The target is a TetR family transcriptional regulator from Gammaproteobacteria.

Target sequence: MGREEKQQYTREKLFEAATELMVSKGYHAASVSDIAETAGFSKGAFFSNFASKADLLVALTQRFKGVEIDRLASALSSGASAAELSQGLVVYIDNLKNNKACVILDVELQLIAARDESFARHYHDLHQQNSEALGELIELIFNHHGKRAPMERSVLAMLFTALSEGLVLQGHSDPAQQIKLVLEALVEHAAPL

Starting minibinder sequence: SKEKRKKQLKGEMKRLIKRMKFNEKQLEEYSGSEYKSYQKQLKDQIASYKKAYEDAAEELEKL

Predicted starting complex, target first:
């Protein structure tokens, strides 16, 4: 394993450790020493990979939101019919349910953003990318039913993100089915194209 | 179908451009030495997005 590959491996382990600690006790309670120890590395190895805890936070946040947008992009690329696009949305939400730690992480990031204005801008800039992708998916579902979306993409994304995360955190048995039912009701009453 | 694939590729290419532009803006906003790992991450992603864009453009041209 080359030097670049070893550093990437260490970086990934530090991300995993930081995520674990954020999910279990929150970002501010996790010291650099805690993150390094949990990852199986020294404090020096942390600083070889990240200039600061803030460097790790913004990098982790961007990477995490990038995985989310890749899943949404996959759903957009796989669907050509209303049914296929709707199934892509179902798979996306099923992933949230099956990876509840990822939902908890996103909520922790939102709490950090609510309490820290400099991080708020970073999180919201990233969230805007994901909102655009999710809004596009939902709008295409309307359009493939011959319907106009009843509101702007950004509003659709905001509502469906909040609903999806809320249903998963509340422990509901089938969040994807509930989202599908809401979407079907909205499509039924939407104006024709 | 061929038209279905063309639409998918064009949509993908638009999203890749937006992602590259976002990362370029982040590099401007996070230019301090305290964000060196984030900067490397952004640059590596831009390279990956460019490759994906070129691959999508090549496939689109063949359709």

However plausible they seem, all structures and binding effects here are computed, not measured.

Is the p.Tyr38Leu variant predicted to retain less affinity than the starting design, which is the first template?

Yes, far less. In the binder's second helix, Tyr38 rests against target Val58, Ala59, Gln62 and His122, while its backbone hydrogen-bonds to target Asp55. With leucine, no reliable bound arrangement emerges. Leucine is hydrophobic but probably too short to cover the patch that the aromatic ring spans.

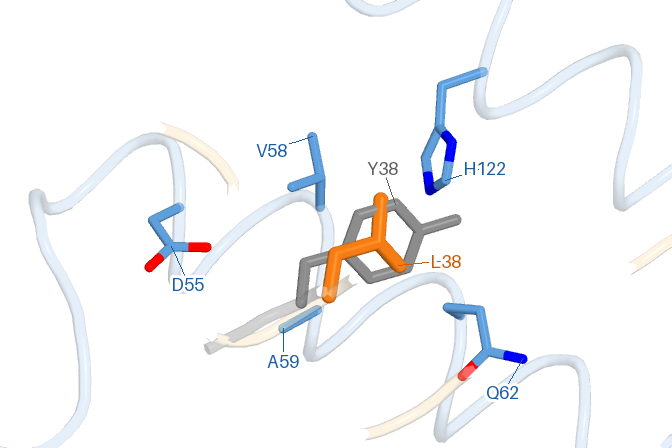
Binder substitution p.Tyr38Leu, with the old side chain in gray, the new one in orange, and target Asp55, Val58, Ala59, Gln62 and His122 in blue. In every panel, a dashed line is a polar contact in that particular model; the text counts only contacts that most of the models share.

Do the predictions class p.Glu34Arg as affinity-enhancing, affinity-reducing or neutral?

Strongly affinity-reducing. Glu34, in the loop between the binder's helices, makes a backbone hydrogen bond to target Ser52, whereas the arginine variant cannot be placed on the target with confidence. Arginine has the same backbone, so the charge reversal or added bulk may be disturbing how the loop sits.

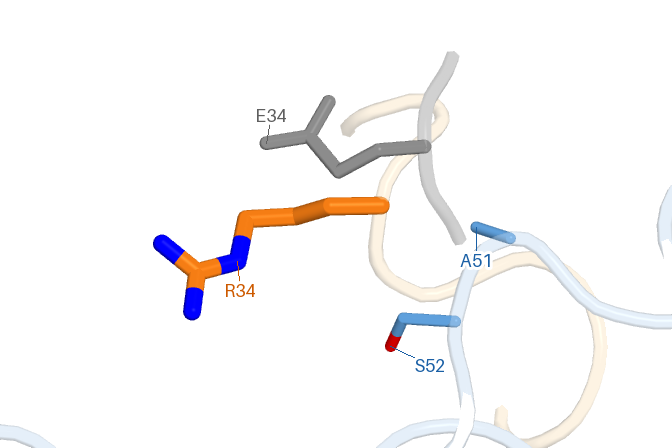
Binder substitution p.Glu34Arg beside target Ala51 and Ser52.

Is modelled complex formation favoured or disfavoured by p.Phe22Asn?

Disfavoured. Phe22, in the binder's first helix, lies across target Asp125, Leu126 and Gln129, and asparagine keeps only the Gln129 contact. A small polar amide seems a poor replacement for a ring that can cover both a leucine and the carbon atoms of its polar neighbours.

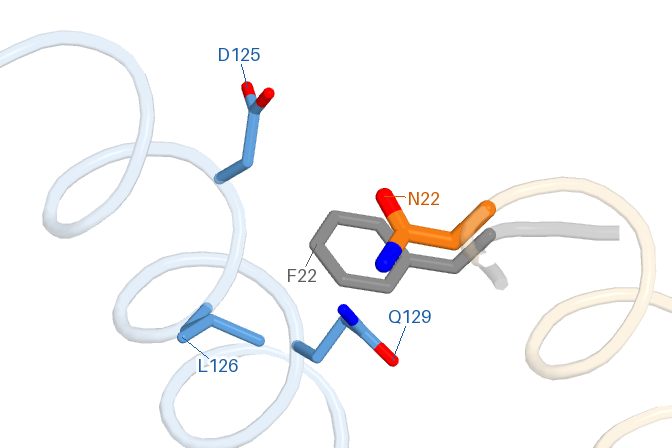
Binder substitution p.Phe22Asn with target Asp125, Leu126 and Gln129.

For predicted binding, is p.Arg19Ile an upgrade or a downgrade?

A large downgrade. Arg19 reaches from the binder's first helix to form a salt bridge with target Asp70. Isoleucine has neither the charge nor the length for that pairing, which may be why the variant has no convincing binding mode.

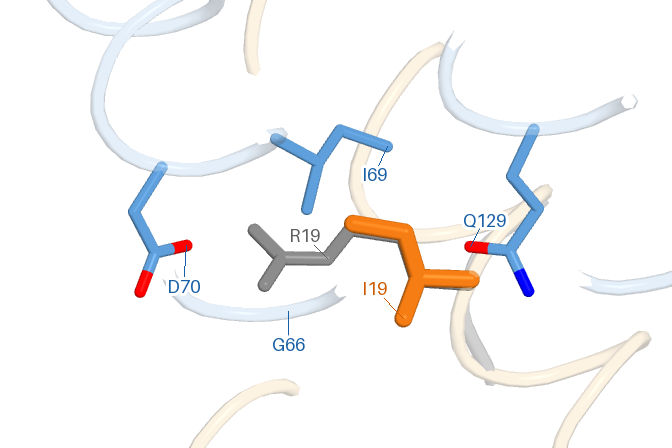
The p.Arg19Ile variant laid onto the template's pose, with target Gly66, Ile69, Asp70 and Gln129.

Is it fair to say that p.Tyr38Asp outperforms the template in computed binding?

No, it underperforms badly. The binder gives up the ring that contacts target Val58, Ala59, Gln62 and His122, and its placement becomes uncertain. As with leucine, lost aromatic surface is the likely cause. Aspartate may add a further penalty by bringing negative charge near target Asp55.

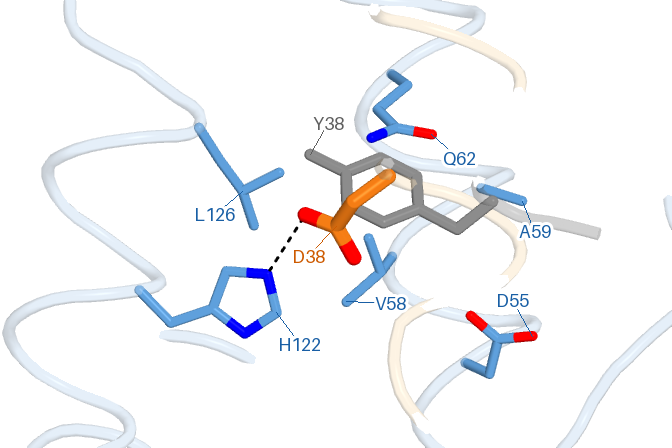
Binder substitution p.Tyr38Asp among target Asp55, Val58, Ala59, Gln62, His122 and Leu126.

Could you help me check whether p.Lys36Leu is expected to make a better binder than the template?

It is expected to make a much poorer one. At the start of the binder's second helix, lysine and leucine alike only graze target Asp55, so local contacts do not explain the drop. Elsewhere, binder Phe22, Gln26 and Tyr35 lose their respective contacts with target Leu126, His122 and Val58, while the first helix gains contacts with target Gln128 and Gln129. This suggests a shift in how the binder sits.

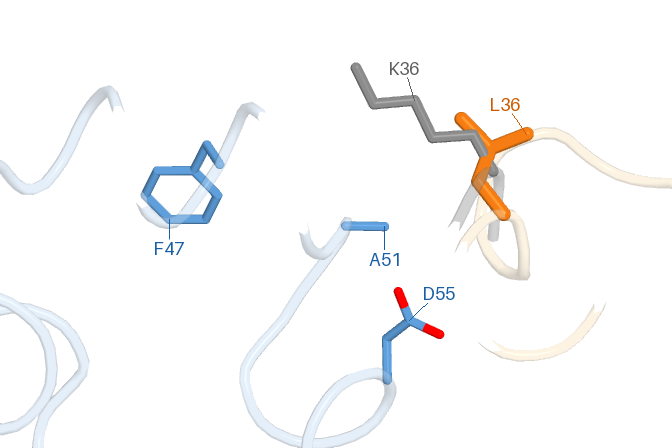
Binder substitution p.Lys36Leu near target Phe47, Ala51 and Asp55.

Does the p.Glu12Gln variant retain less predicted affinity than the template?

No, it holds more, and it becomes the new template. Neither residue at this position in the binder's first helix touches the target consistently, so direct contacts offer no explanation. Removing a negative charge might help through longer-range electrostatics or through the binder's own structure.

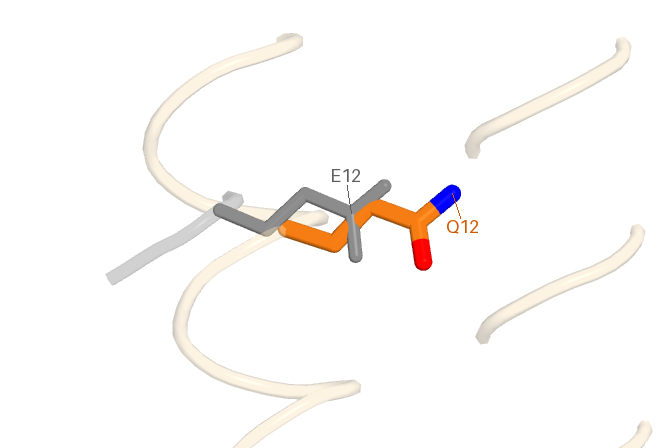
Binder substitution p.Glu12Gln, with no target residue close enough to draw.

How is p.Gln45Glu classed in the predictions: affinity-enhancing, affinity-reducing or neutral?

Affinity-reducing, relative to the template that now carries Gln12. Both side chains hydrogen-bond from the binder's second helix to target Gln62. However, binder Gln41 loses its own hydrogen bond to Gln62, and binder Tyr30 loses one to target His122. New packing by binder Arg19 and Leu42, against target Ile69 and Gln62 respectively, apparently does not compensate on this template.

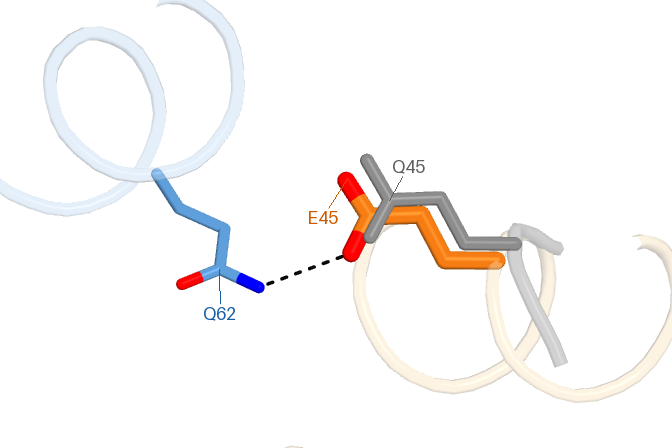
Binder substitution p.Gln45Glu beside target Gln62.

On the Gln12 template, is complex formation predicted to be favoured or disfavoured by p.Tyr38Leu?

Heavily disfavoured. Once again, removing the binder's ring from target Val58, Ala59, Gln62 and His122 leaves no dependable model of the complex. The benefit of Gln12 does not appear to lessen the reliance on this tyrosine.

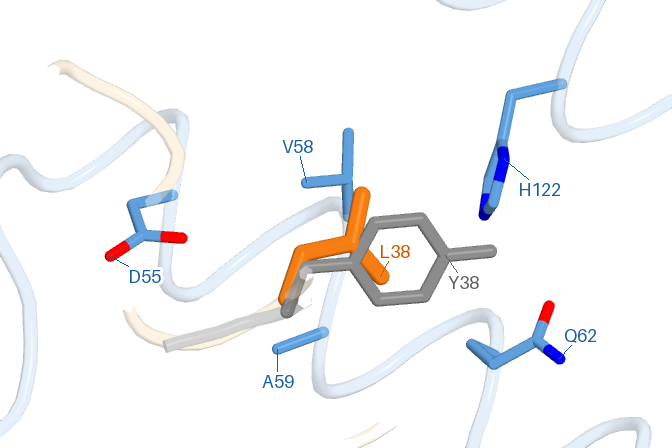
Binder substitution p.Tyr38Leu with target Asp55, Val58, Ala59, Gln62 and His122.

Is p.Gln26Ala an upgrade or a downgrade for modelled binding?

A downgrade. In this template, Gln26 of the binder's first helix only brushes target His122 and Asp125, and alanine makes no lasting contact. Binder Phe22, Tyr30 and Tyr35 also lose interactions with target Leu126, His122 and Val58, although new contacts appear, including a salt bridge from binder Lys18 to target Glu132. The glutamine may help to keep its neighbours seated.

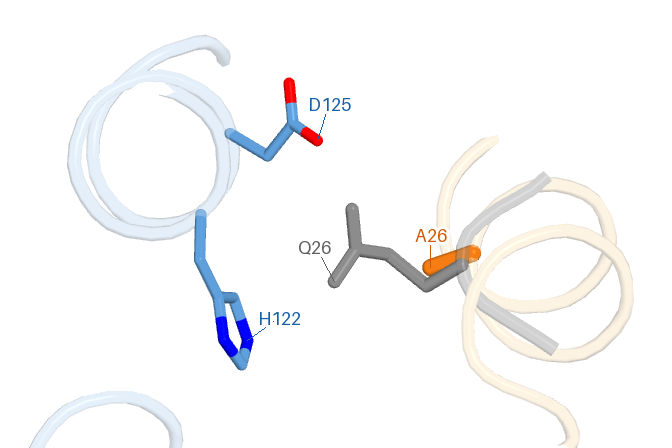
Binder substitution p.Gln26Ala near target His122 and Asp125.

Can p.Gln41Asp be said to outperform the template in predicted binding?

No, it falls far short. From the binder's second helix, Gln41 hydrogen-bonds to target Arg11, Gln62 and the backbone of Ala59, and also nestles against Ala59. Aspartate trades all this for a salt bridge with Arg11. Its side chain is shorter and cannot donate hydrogen bonds, so it probably cannot link these groups as the amide does.

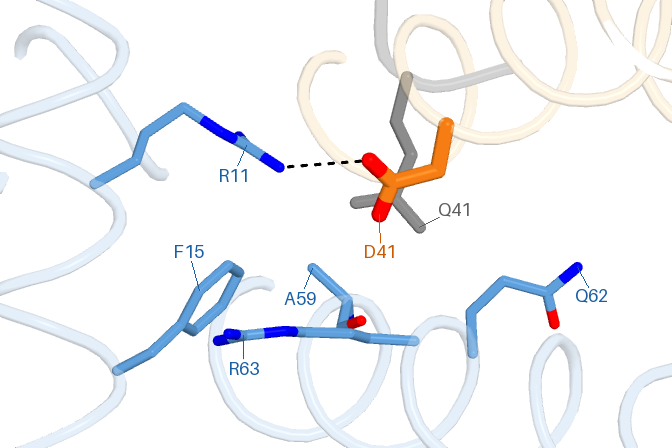
Binder substitution p.Gln41Asp among target Arg11, Phe15, Ala59, Gln62 and Arg63.

Would you check whether the p.Arg19Asn version is a better predicted binder than the template?

It is a far poorer one. The binder's salt bridge to target Asp70 is removed, and no trustworthy docking remains. Since polar asparagine and hydrophobic isoleucine both fare badly, the position seems to need arginine's reach, its positive charge, or both.

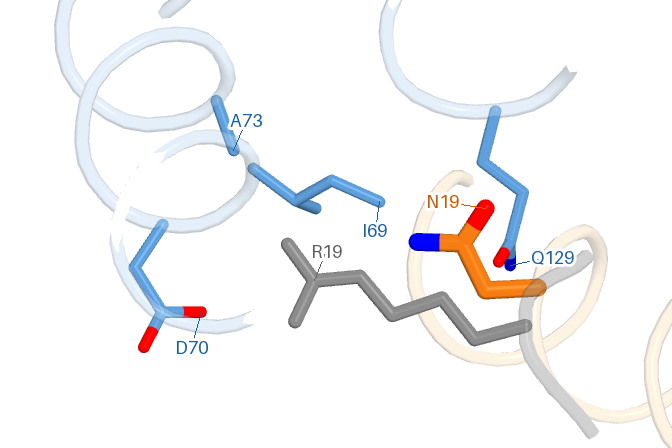
Binder substitution p.Arg19Asn with target Ile69, Asp70, Ala73 and Gln129.

Is the p.Ser37Gly variant expected to retain less affinity than the template?

No, it holds more, and Gly37 joins Gln12 in the template. Near the start of the binder's second helix, Ser37 hydrogen-bonds to target Arg11 and the Asn49 backbone, touches target Phe50, and bonds through its own backbone to target Asp55. Glycine keeps only the Asp55 bond, and binder Gln41 also lets go of Arg11. In exchange, binder Lys36 hydrogen-bonds to the backbone of target Phe47 and settles against Phe50. Dropping the side chain may provide the room or flexibility for that fit.

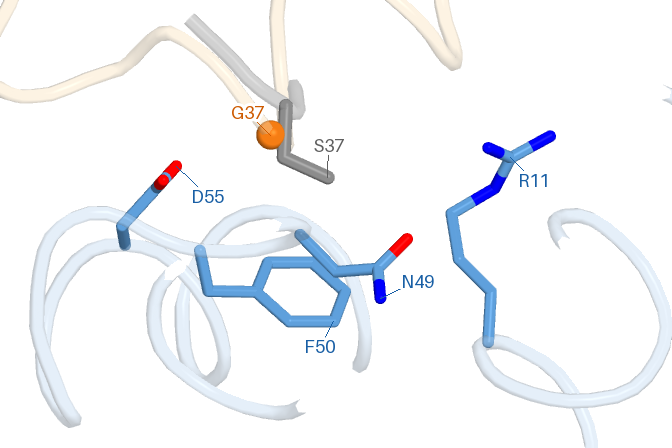
Binder substitution p.Ser37Gly with target Arg11, Asn49, Phe50 and Asp55.

Does p.Glu24Ala count as enhancing, reducing or neutral for computed affinity?

Neutral, so the template keeps Glu24. Neither glutamate nor alanine makes a persistent target contact from this spot in the binder's first helix. Both suit a helix well, which may explain the tolerance.

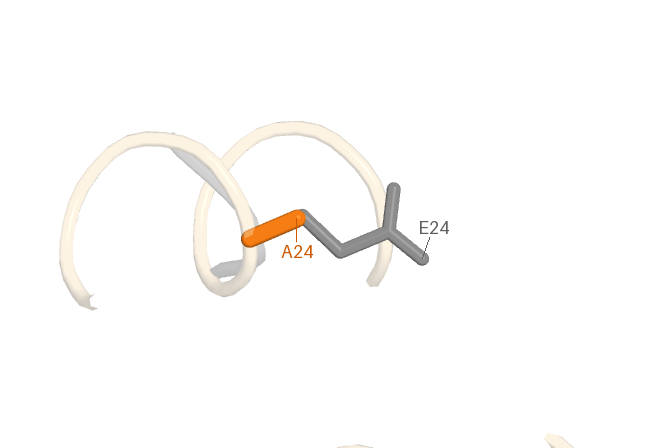
Binder substitution p.Glu24Ala, with no target residue near enough to show.

Do the predictions show complex formation favoured or disfavoured by p.Tyr35Gln?

Disfavoured. Tyr35 in the binder's loop leans on target Val58, whereas glutamine hydrogen-bonds to target His122 instead. The first helix picks up other contacts, but binder Phe22, Lys36 and Tyr38 lose their packing against target Leu126, Ala51 and Ala59, respectively. The new polar bond seems not to repay the lost nonpolar contact.

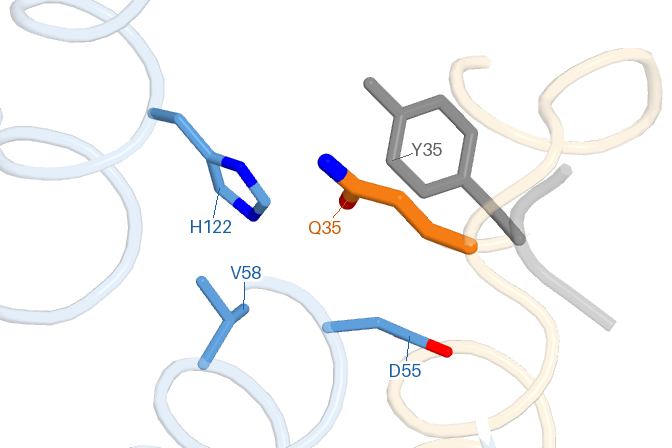
Binder substitution p.Tyr35Gln near target Asp55, Val58 and His122.

With Gly37 in the template, is p.Gln45Glu a predicted upgrade or downgrade for binding?

Neither; it is a sideways move and is not carried forward. Glutamate keeps the hydrogen bond to target Gln62 and also packs against it. Binder Gln41 loses its hold on target Ala59 and Gln62, while binder Tyr38 and Leu42 gain interactions with Gln62, and binder Arg19 bonds to the backbone of target Gly66. These exchanges may balance here, and the earlier setback suggests that the substitution's effect depends on its surroundings.

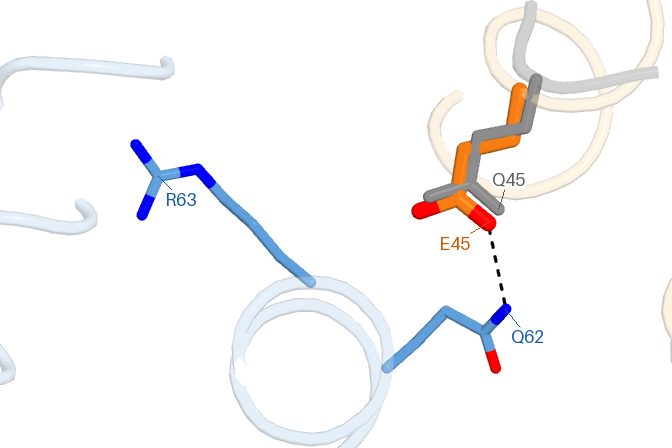
Binder substitution p.Gln45Glu beside target Gln62 and Arg63.

Is it accurate to say that p.Gly37Pro outperforms the template in modelled binding?

No, it underperforms by a wide margin, with no well-defined bound position. Glycine, like serine before it, hydrogen-bonds through the binder's backbone to target Asp55. Proline lacks a backbone NH and adds a rigid ring, so it probably breaks that bond or crowds the site.

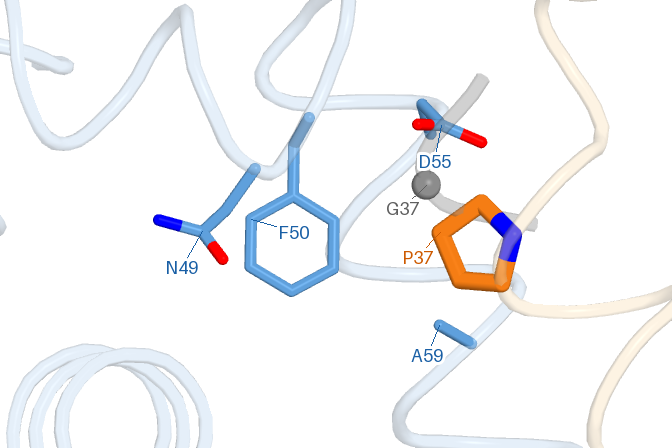
Binder substitution p.Gly37Pro with target Asn49, Phe50, Asp55 and Ala59.

Can you tell me whether the p.Lys36Arg version is predicted to bind better than the template?

The two are on par, and lysine stays. Arginine preserves the binder's hydrogen bond to the backbone of target Phe47 and its contact with target Ala51, but not the one with target Phe50. Either long, positive hydrogen-bond donor seems to serve, unlike leucine on the starting design.

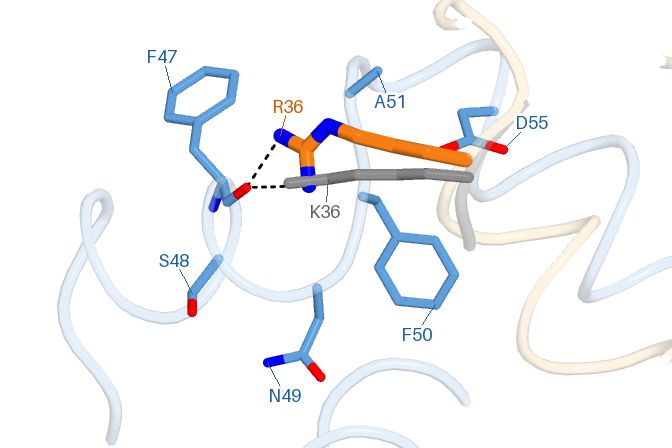
Binder substitution p.Lys36Arg among target Phe47, Ser48, Asn49, Phe50, Ala51 and Asp55.

Which design comes out best overall?

It is p.Glu12Gln + p.Ser37Gly, which is predicted to bind far better than the starting design, with a confidently modelled interface.

Final sequence: SKEKRKKQLKGQMKRLIKRMKFNEKQLEEYSGSEYKGYQKQLKDQIASYKKAYEDAAEELEKL

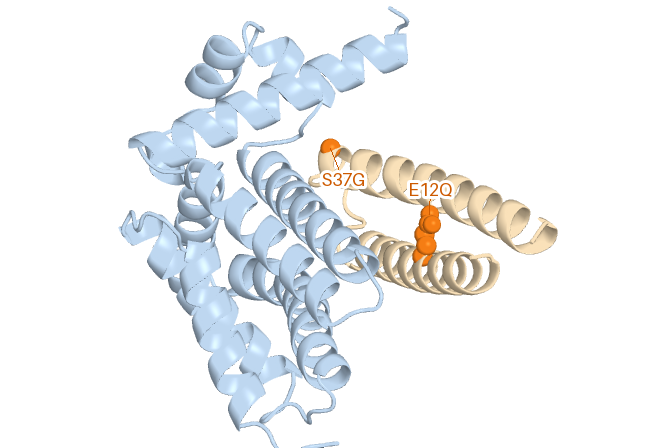
The whole final complex, with the target in pale blue, the binder in pale orange, and the substituted positions 12 and 37 marked by orange spheres.

What, then, does this target want from a binder?

The predictions favour aromatic side chains over its nonpolar patches: binder Tyr38 against target Val58, Ala59, Gln62 and His122, binder Tyr35 against Val58, and binder Phe22 across target Asp125, Leu126 and Gln129. Binder Tyr30 also engages His122, though no substitution tests it.

Around these rings, they favour polar side chains with enough reach. Binder Arg19 pairs with target Asp70, and the amide of binder Gln41 links target Ala59 and Gln62. Glutamine is preferred to alanine at binder position 26 and is a safer choice than glutamate at 45. At the start of the second helix, the favoured arrangement is lysine or arginine at 36, reaching the backbone of target Phe47, followed by glycine at 37, with its backbone bonded to target Asp55. Away from the interface, glutamine beats glutamate at binder position 12 for unclear reasons, while position 24 tolerates alanine.

The predictions argue against shrinking the tested aromatics, replacing Arg19 with a shorter neutral residue, or giving the binder arginine at 34, leucine at 36, proline at 37 or aspartate at 41. A new salt bridge or hydrogen bond is no guarantee of better predicted binding, particularly when existing packing is lost along the way.